Biochemist: The starting design is a nanobody against an efflux RND transporter permease subunit from Klebsiella.

Target sequence: PNIAQTQVKLIPKAPGMTPEEVESRVITPIEQEMLGIPNQAILRSAAKYAIADITIDFTDGTDIYWARQQVAERLSGVMGDLP

Starting nanobody: EVQLQESGGGLVQAGGSLRLSCAASGRTFSIYSMGWFRQAPGKEREFVAEINWSSGSTYYADSVKGRFTISRDNAKNTVYLQMNSLKPEDTAVYYCAASEDENSAFLYWGQGTQVTVSS

Computed backbone of the complex, before any changes:
Amino acid sequence: PNIAQTQVKLIPKAPGMTPEEVESRVITPIEQEMLGIPNQAILRSAAKYAIADITIDFTDGTDIYWARQQVAERLSGVMGDLP
Amino acid sequence: EVQLQESGGGLVQAGGSLRLSCAASGRTFSIYSMGWFRQAPGKEREFVAEINWSSGSTYYADSVKGRFTISRDNAKNTVYLQMNSLKPEDTAVYYCAASEDENSAFLYWGQGTQVTVSS
């Protein structure tokens, strides 16, 4: 039995982009914006063709709804600037 | 917040078919697109299919093209994944996902439904 870790999964779409473009044009800006979120423990990301796969692990005890709201608010601010 | 509920998973023989459903509730007017992902044991989550909610445009992973069809029923706020010609390699937990109208990232996820394909 594991203590459930609060984790927010985020998959931005990047149509037509190579993994290199996804990393530089999508993942990096999103990661920079997410750095300001309190209680985050680990940010993991993978660039794939036309898609980014980002997982944000929060410290134990973090409310999942609060964590998702934090991600959504920052994502809303950065997604308007992405290609 | 958008809430997603998958159904339709189960055990099926290779070559068989299943149809998965995902019902959306809550702030459904903000949905921009919906899609399906899957995760097999010991592997990372893999994109399967996506449908744009307003335009109906679809996208598929190469591994499922020609076998899987994503569709939607806007009146029921439900997306479907028709899976045909199933292979043991399709065995995974299938997750429904949604992105918001002003946001193209998948942030909202269902709890997953198990699909097992036996040979």
């Amino acid at each position: 039995p594991n203590i459930a870790q609060t984790q927010v999964k985020l998959i931005p779409k990047a149509p037509g982009m190579t993994p290199e473009e996804v990393e530089s044009r999508v993942i990096t800006p999103i990661e920079q914006e997410m750095l300001g979120i309190p209680n985050q423990a680990i940010l993991r990301s993978a660039a794939k063709y036309a898609i980014a796969d980002i997982t944000i692990d929060f410290t134990d005890g973090t409310d999942i709804y609060w964590a998702r709201q934090q991600v959504a608010e920052r994502l809303s601010g950065v997604m308007g600037d992405l290609p | 917040e958008v809430q997603l509920q998958e159904s339709g998973g189960g055990l099926v023989q290779a070559g068989g078919s299943l149809r998965l459903s995902c019902a959306a509730s809550g702030r459904t007017f903000s949905i921009y697109s919906m899609g399906w992902f899957r995760q097999a044991p010991g592997k990372e989550r893999e994109f399967v299919a996506e449908i744009n909610w307003s335009s109906g445009s679809t996208y598929y992973a190469d591994s499922v093209k020609g076998r899987f069809t994503i569709s939607r029923d806007n009146a029921k706020n439900t997306v479907y994944l028709q899976m045909n010609s199933l292979k043991p390699e399709d065995t995974a937990v299938y997750y429904c996902a949604a992105s918001e109208d002003e946001n193209s990232a998948f942030l909202y996820w269902g709890q997953g439904t198990q699909v097992t394909v036996s040979s």

How does it sit?

Structural biologist: Every structure and binding outcome here is a computed prediction, not a measurement. Numbering is sequential along each chain, with no antibody scheme. In the binder's CDR3 loop, F106 pairs its backbone with target strand residue I11, while A105 and L107 cover a largely hydrophobic target patch including L10, P12, A72 and L75. Framework residues F37 and W109 also touch that strand, and binder E1 and E50 form salt bridges with target R68 and K13, respectively. We compare each design with the best so far, the reference.

Biochemist: I need a binder at least as good as the reference. Does S to R at position 104 with A to V at 105 clear that bar?

Structural biologist: Yes, it is predicted to far surpass it, and becomes the reference. V105 keeps alanine's contacts and adds target I11, so it may fill the patch better. S104 only grazes the target, and R104 finds no steady partner. Binder S33 loses a hydrogen bond to target K13. Neither mutation can take sole credit.

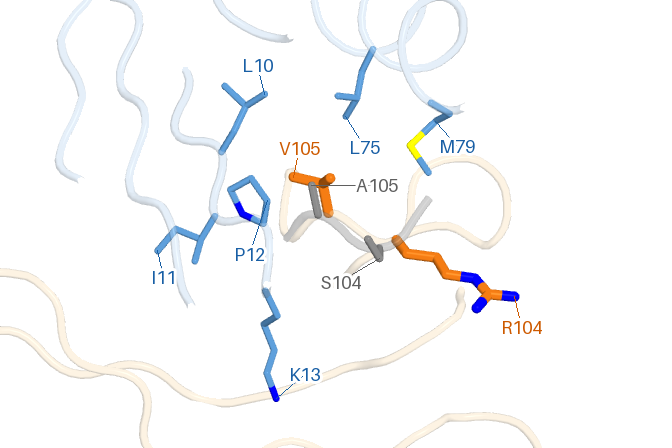
Binder S104R and A105V with target L10, I11, P12 and L75, showing old side chains in gray, new ones in orange and target residues in blue. Dashes in these pictures mark polar contacts in a single prediction; the discussion ignores those that don't recur across predictions.

Biochemist: How does L to V at position 107 compare in affinity?

Structural biologist: It is predicted to fall far short of the reference. Leucine rests against V71 and A72 on the target helix, whereas the valine design has no reliable placement. Valine is also hydrophobic, but may be too short to reach.

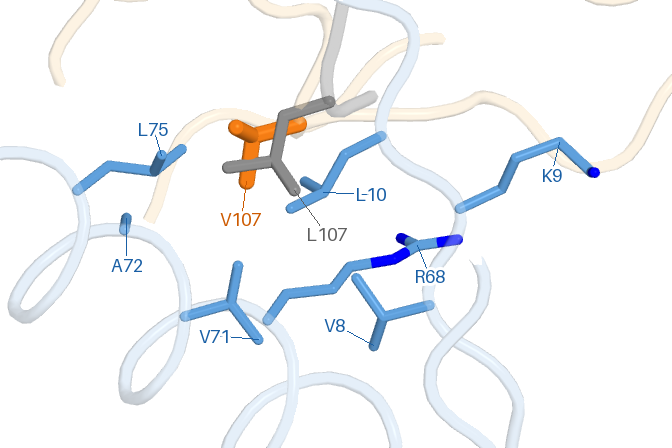
Binder L107V with target L10, R68, V71 and A72.

Biochemist: Is Y to W at position 59, F to R at 106 and Y to F at 108 a downgrade?

Structural biologist: Yes, a large predicted downgrade, with no convincing bound arrangement. In the reference, Y59 has no stable contact, F106 lies against target K13, and Y108 against target R68. Arginine beside that lysine could be repelled, though the three mutations cannot be separated.

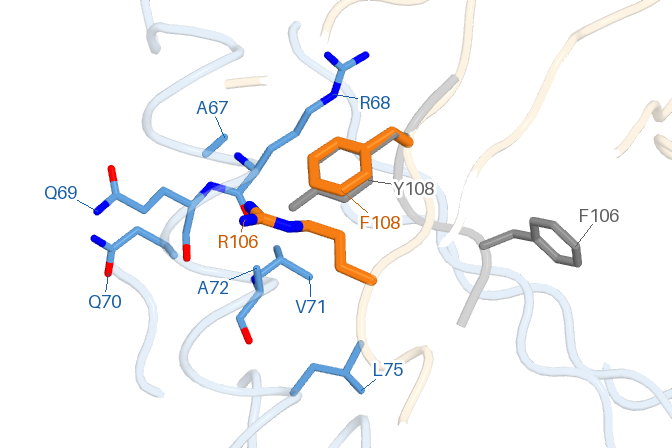
Binder F106R and Y108F, laid onto the reference pose, with target R68, V71 and A72.

Biochemist: Is D to Y at position 101 with F to Y at 106 favourable?

Structural biologist: Neutral, by prediction, so neither is kept. Unlike D101, Y101 engages the target, touching L75, S76 and M79 and hydrogen bonding to the A72 backbone. Y106 keeps phenylalanine's contacts. However, binder L107 loses target V71 and binder Y108 loses target R68, perhaps offsetting the gains.

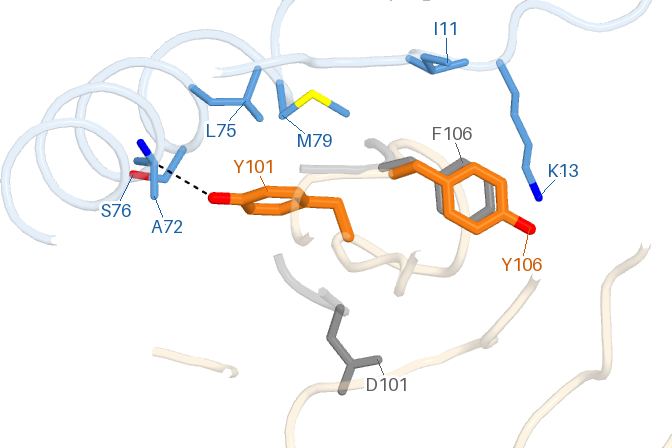
Binder D101Y and F106Y with target I11, K13, L75, S76 and M79.

Biochemist: Does F to Y at position 106 with Y to H at 108 bind better or worse?

Structural biologist: Worse; predicted binding drops. Y106 still pairs with target I11 but leaves K13, and the smaller H108 only brushes target R68, which also loses its salt bridge with binder E1. A looser hold on that arginine may contribute.

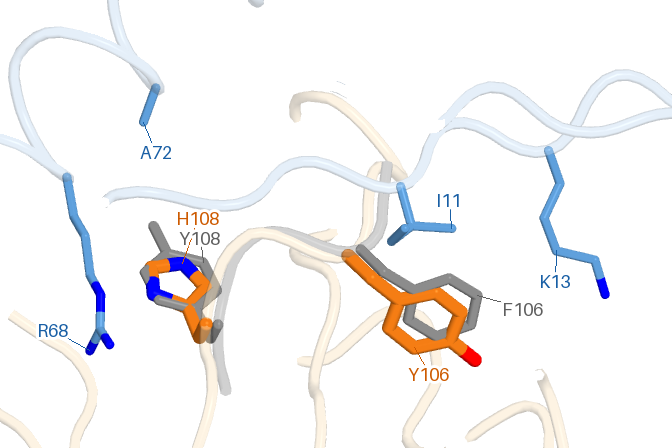
Binder F106Y and Y108H with target I11, K13, R68 and A72.

Biochemist: Does W to R at position 53, D to Y at 101 and N to E at 103 at least match the reference?

Structural biologist: Yes, it is predicted to surpass it, and all three carry forward. Position 53 has no steady contact either way. Y101 again lays its ring on the target helix, which aspartate does not engage. Position 103 trades contact with target L75 and M79 for a backbone hydrogen bond to K13, while binder R104 and V105 now reach target M79. The loop may be better seated overall.

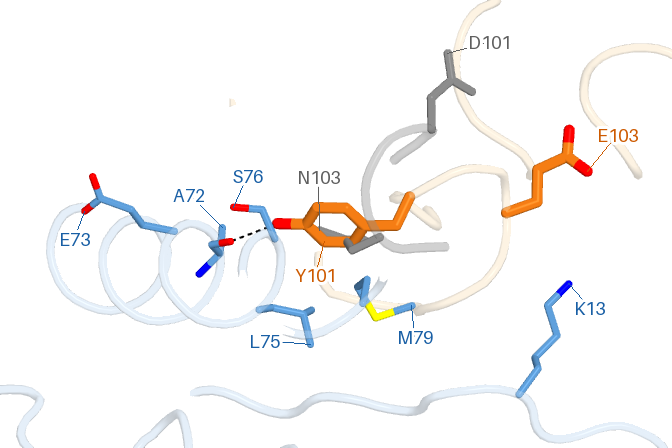
Binder D101Y and N103E with target K13, A72, L75, S76 and M79.

Biochemist: How does E to Y at position 50, R to Y at 104 and L to F at 107 compare?

Structural biologist: Its modelled affinity falls far below the reference, and the binder shifts. Position 50 swaps its salt bridge with target K13 for contact with I11. Y104 moves onto the target's L10 patch, giving up arginine's hydrogen bonds to the K13, M79 and P83 backbones, and F107 slides toward target V8 and I64. The new packing apparently cannot replace those polar anchors.

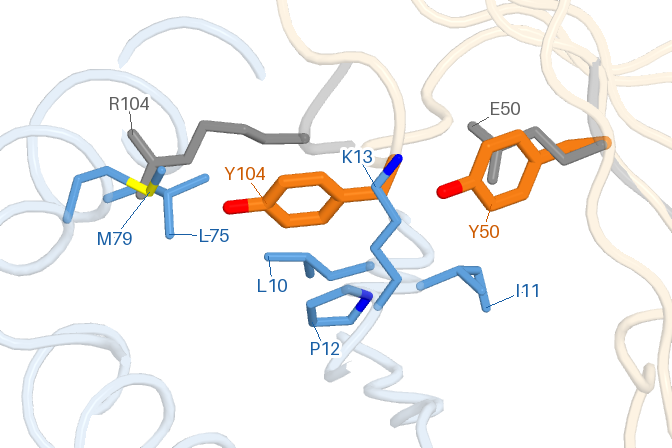
Binder E50Y and R104Y, the old binder laid onto the new pose, with target L10, I11 and K13.

Biochemist: Should I consider E to L at position 103, V to P at 105 and L to F at 107 a downgrade?

Structural biologist: Yes, a steep one in the prediction, with no dependable pose. In the reference, E103 hydrogen bonds to target K13, while V105 and L107 share target L10. Proline restricts the backbone and could distort the neighbouring strand pairing, but the other mutations may matter too.

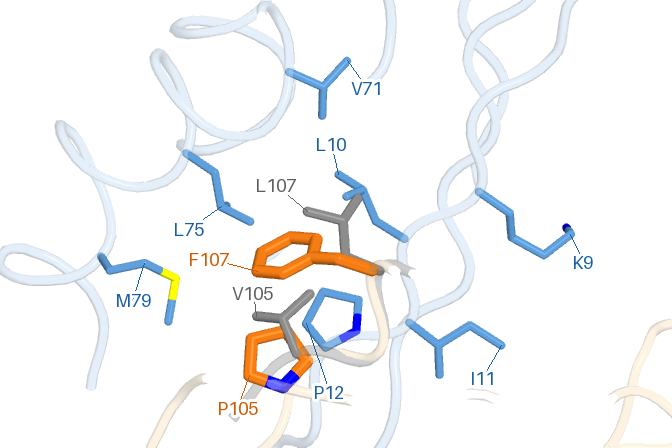
Binder V105P and L107F, laid onto the reference pose, with target L10, I11, P12 and L75.

Biochemist: Is F to M at position 106 a favourable change?

Structural biologist: No, it is predicted to be strongly unfavourable. F106 pairs with target I11 and leans on K13; with methionine, the binder's placement becomes uncertain. Methionine could make the same backbone bond, so the rigid ring may help shape the loop.

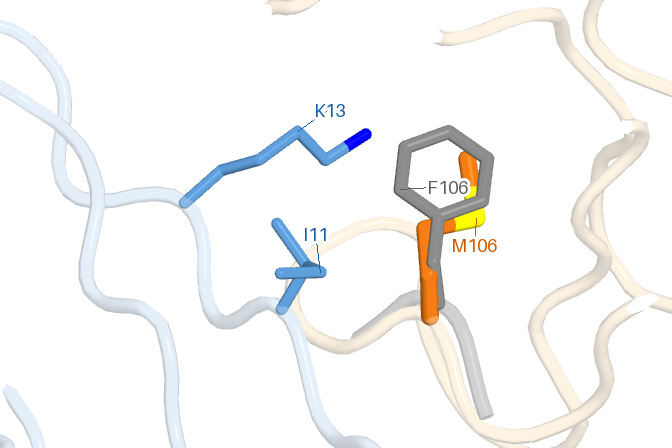
Binder F106M with target I11 and K13.

Biochemist: Is binding better or worse with Y to D at position 101, R to K at 104 and L to N at 107?

Structural biologist: Much worse, as computed, and no clear pose emerges. The design removes the ring on target L75, the arginine bonding to the target backbone and the leucine on target L10 and A72. Small polar groups at 101 and 107 probably suit those greasy surfaces poorly.

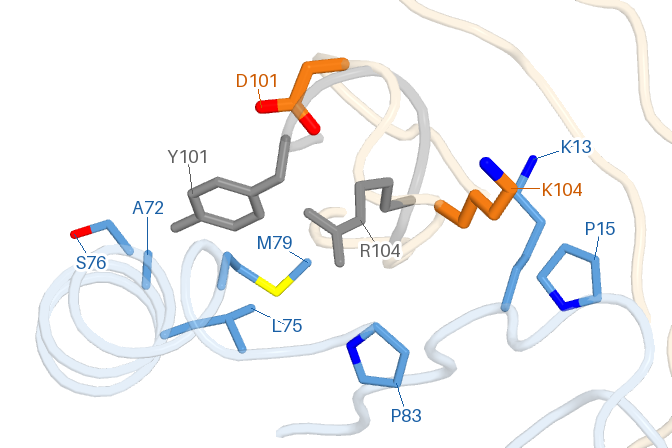
Binder Y101D and R104K, laid onto the reference pose, with target K13, L75, M79 and P83.

Biochemist: Does Y to D at position 101, V to G at 105 and L to Y at 107 clear the bar?

Structural biologist: No, it is predicted to miss by a wide margin, without a trustworthy pose. The three replaced residues together cover target L10, P12, A72, L75 and M79. Aspartate and glycine would strip away much of that cover, and tyrosine may not fit leucine's space.

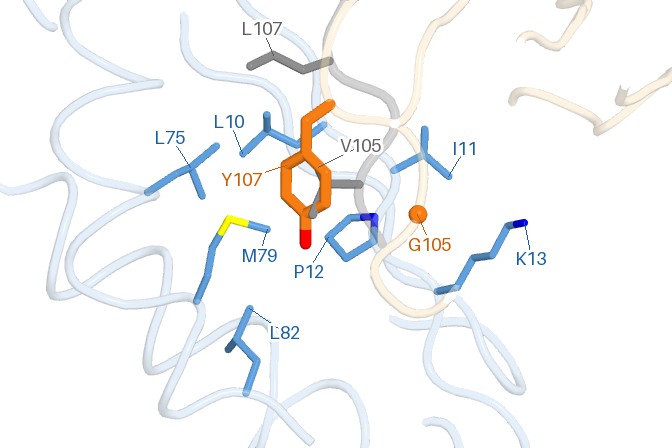
Binder V105G and L107Y with target L10, P12, L75 and M79.

Biochemist: How does R to K at position 104 compare by itself?

Structural biologist: It falls short of the reference in predicted affinity. Lysine keeps the backbone pairing with target K13 and still touches M79, but loses the hydrogen bonds to the target's M79 and P83 backbones. The charge is unchanged, so arginine's longer reach and multiple donors probably matter.

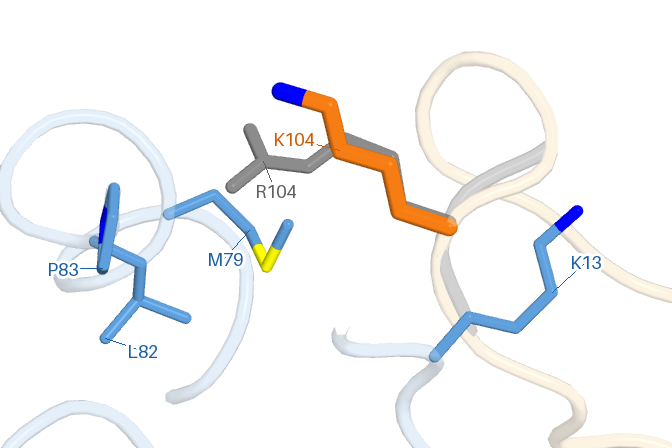
Binder R104K with target K13, M79, L82 and P83.

Biochemist: Is E to D at position 50 a downgrade?

Structural biologist: No, a large predicted upgrade, and the new reference. Both acids form a salt bridge from CDR2 to target K13, so the contacts do not explain the gain. The shorter side chain might hold the charge in place with less flexibility.

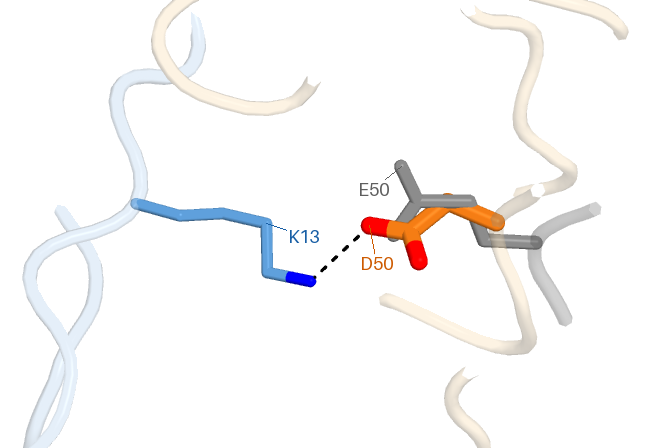
Binder E50D with target K13.

Biochemist: Would F to T at position 106 be favourable?

Structural biologist: No, highly unfavourable by prediction. The reference pairs F106 with target I11, but the threonine design cannot be placed with confidence. As with methionine, losing the aromatic ring may unsettle the loop.

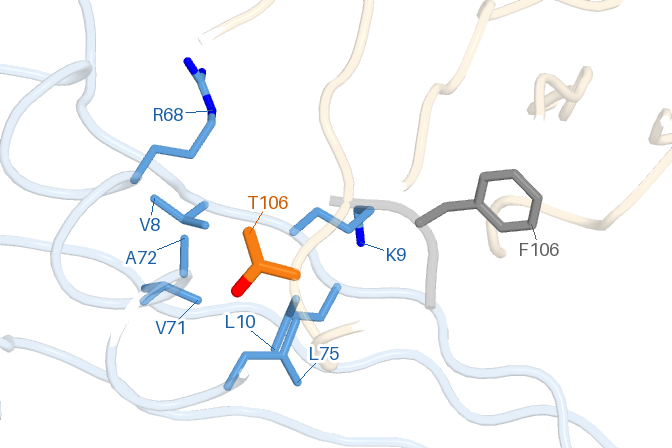
Binder F106T, laid onto the reference pose, with target K9, L10, V71 and L75.

Biochemist: Does Y to H at position 101, L to F at 107 and Y to E at 108 bind better or worse?

Structural biologist: Worse; expected binding drops sharply. H101 touches the same target residues as tyrosine, and F107 adds target V8 and V71. E108 scarcely reaches target R68 despite their opposite charges, and binder E1 loses its packing there. That arginine may prefer tyrosine's broad face, though this design cannot isolate the cause.

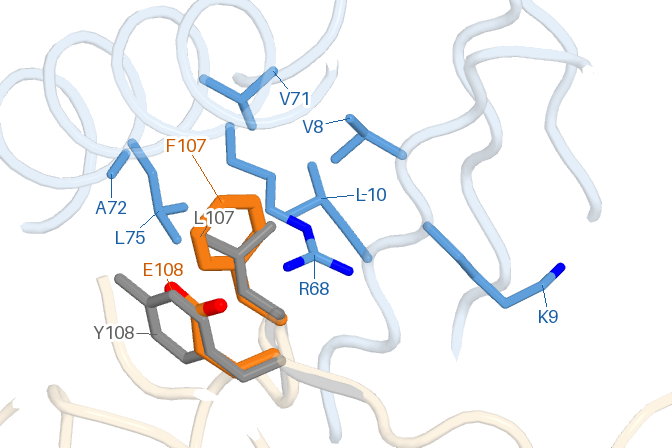
Binder L107F and Y108E with target V8, L10, R68 and V71.

Biochemist: Is L to F at position 107 alone at least as good as the reference?

Structural biologist: Yes, it is predicted to roughly match it, so leucine stays. Phenylalanine keeps target L10, R68 and A72 and adds V8 and V71, but binder Y108 comes off R68, possibly cancelling the benefit. This suggests the previous drop involves H101, E108 or both.

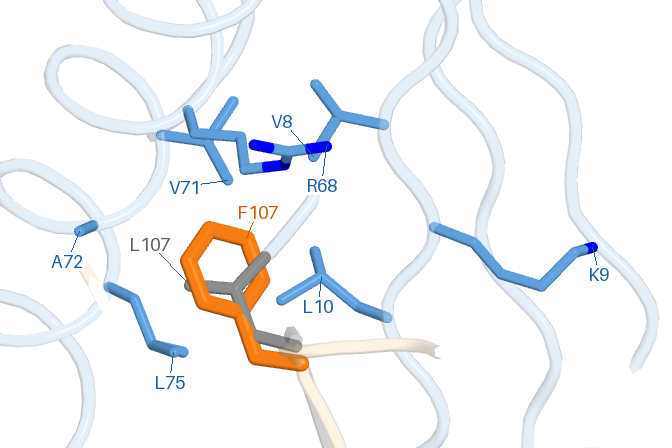
Binder L107F with target V8, L10, R68, V71 and A72.

Biochemist: How does R to G at position 104, F to L at 106 and L to Y at 107 compare?

Structural biologist: Its computed affinity trails the reference badly. The binder repositions, with L106 taking over target L10 and A72 from position 107, and Y107 moving to target I11. The backbone pairing with I11 disappears, as does arginine's hold on target M79 and P83. The loop seems to slip out of register.

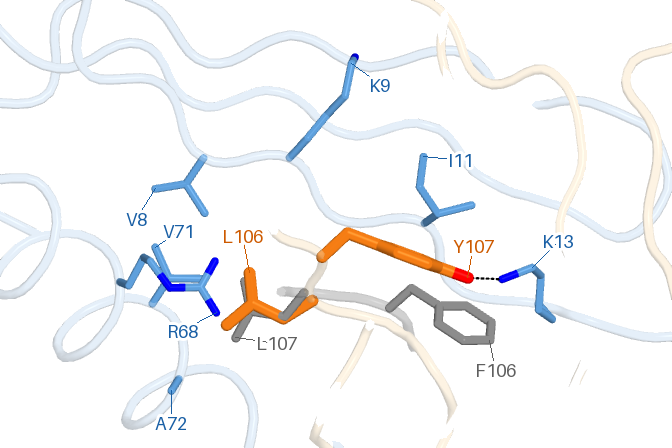
Binder F106L and L107Y with target I11, K13, V71 and A72.

Biochemist: Is reverting Y to D at position 101, R to S at 104 and V to A at 105 a downgrade?

Structural biologist: Yes, a major predicted downgrade. On the target, D101 loses L75 and S76, S104 loses M79 and P83, and A105 loses L10. Backbone pairing with target K13 survives, but the smaller side chains probably leave too much surface uncovered.

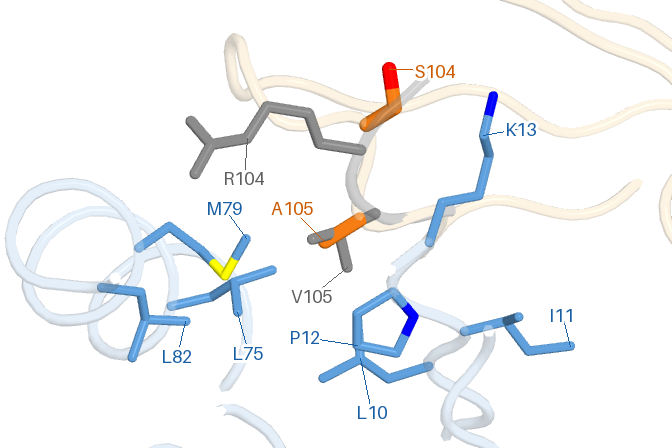
Binder R104S and V105A with target L10, P12, K13, L75 and M79.

Biochemist: Is E to N at position 103 favourable, together with R to S at 104 and V to A at 105?

Structural biologist: No, it is modelled as very unfavourable. N103 gains target M79, where E103 only skims target K13, but S104 and A105 again give up target P83, M79 and L10. Binder Y101 also loses target S76. Keeping that tyrosine appears insufficient.

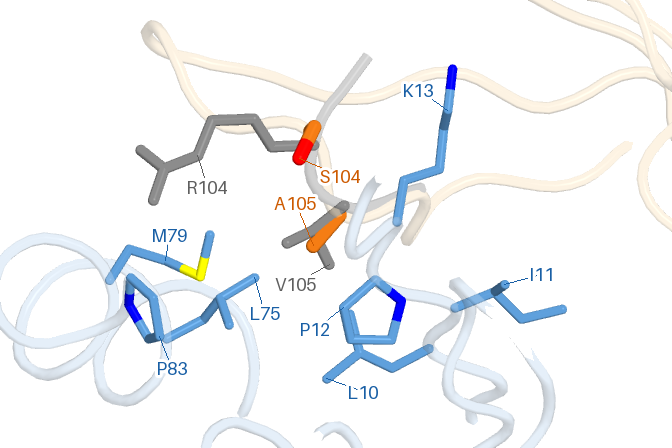
Binder R104S and V105A with target L10, K13, M79 and P83.

Biochemist: Which design is best overall?

Structural biologist: The one combining E to D at position 50, W to R at 53, D to Y at 101, N to E at 103, S to R at 104 and A to V at 105. It is predicted to bind far better than the start, with a confidently modelled interface.

Its sequence: EVQLQESGGGLVQAGGSLRLSCAASGRTFSIYSMGWFRQAPGKEREFVADINRSSGSTYYADSVKGRFTISRDNAKNTVYLQMNSLKPEDTAVYYCAASEYEERVFLYWGQGTQVTVSS

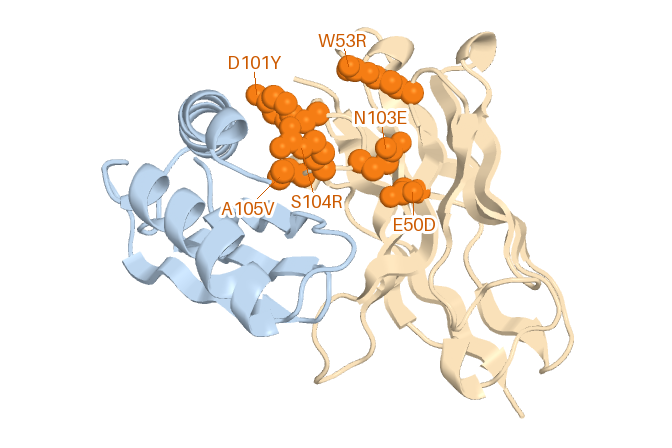
The whole final complex, with the target pale blue, the binder pale orange and side chains that differ from the start as orange spheres.

Biochemist: What does this target want from a binder?

Structural biologist: The predictions favour a CDR3 that pairs its backbone with target I11 and K13 and covers the hydrophobic surface between strand and helix. That means tyrosine at binder position 101 and valine at 105, though both are supported only by combined mutations, and leucine or phenylalanine at 107. Position 106 appears to need an aromatic ring, and 104 prefers arginine, which reaches the target backbone. At the edges, binder D50 meets target K13, binder E1 and Y108 hold target R68, and framework F37, R45 and W109 cover the strand.

The predictions argue against valine at 107, methionine or threonine at 106 and, less strongly, lysine at 104. They also disfavour shrinking several loop side chains together, and show no benefit from extra bulk at 107.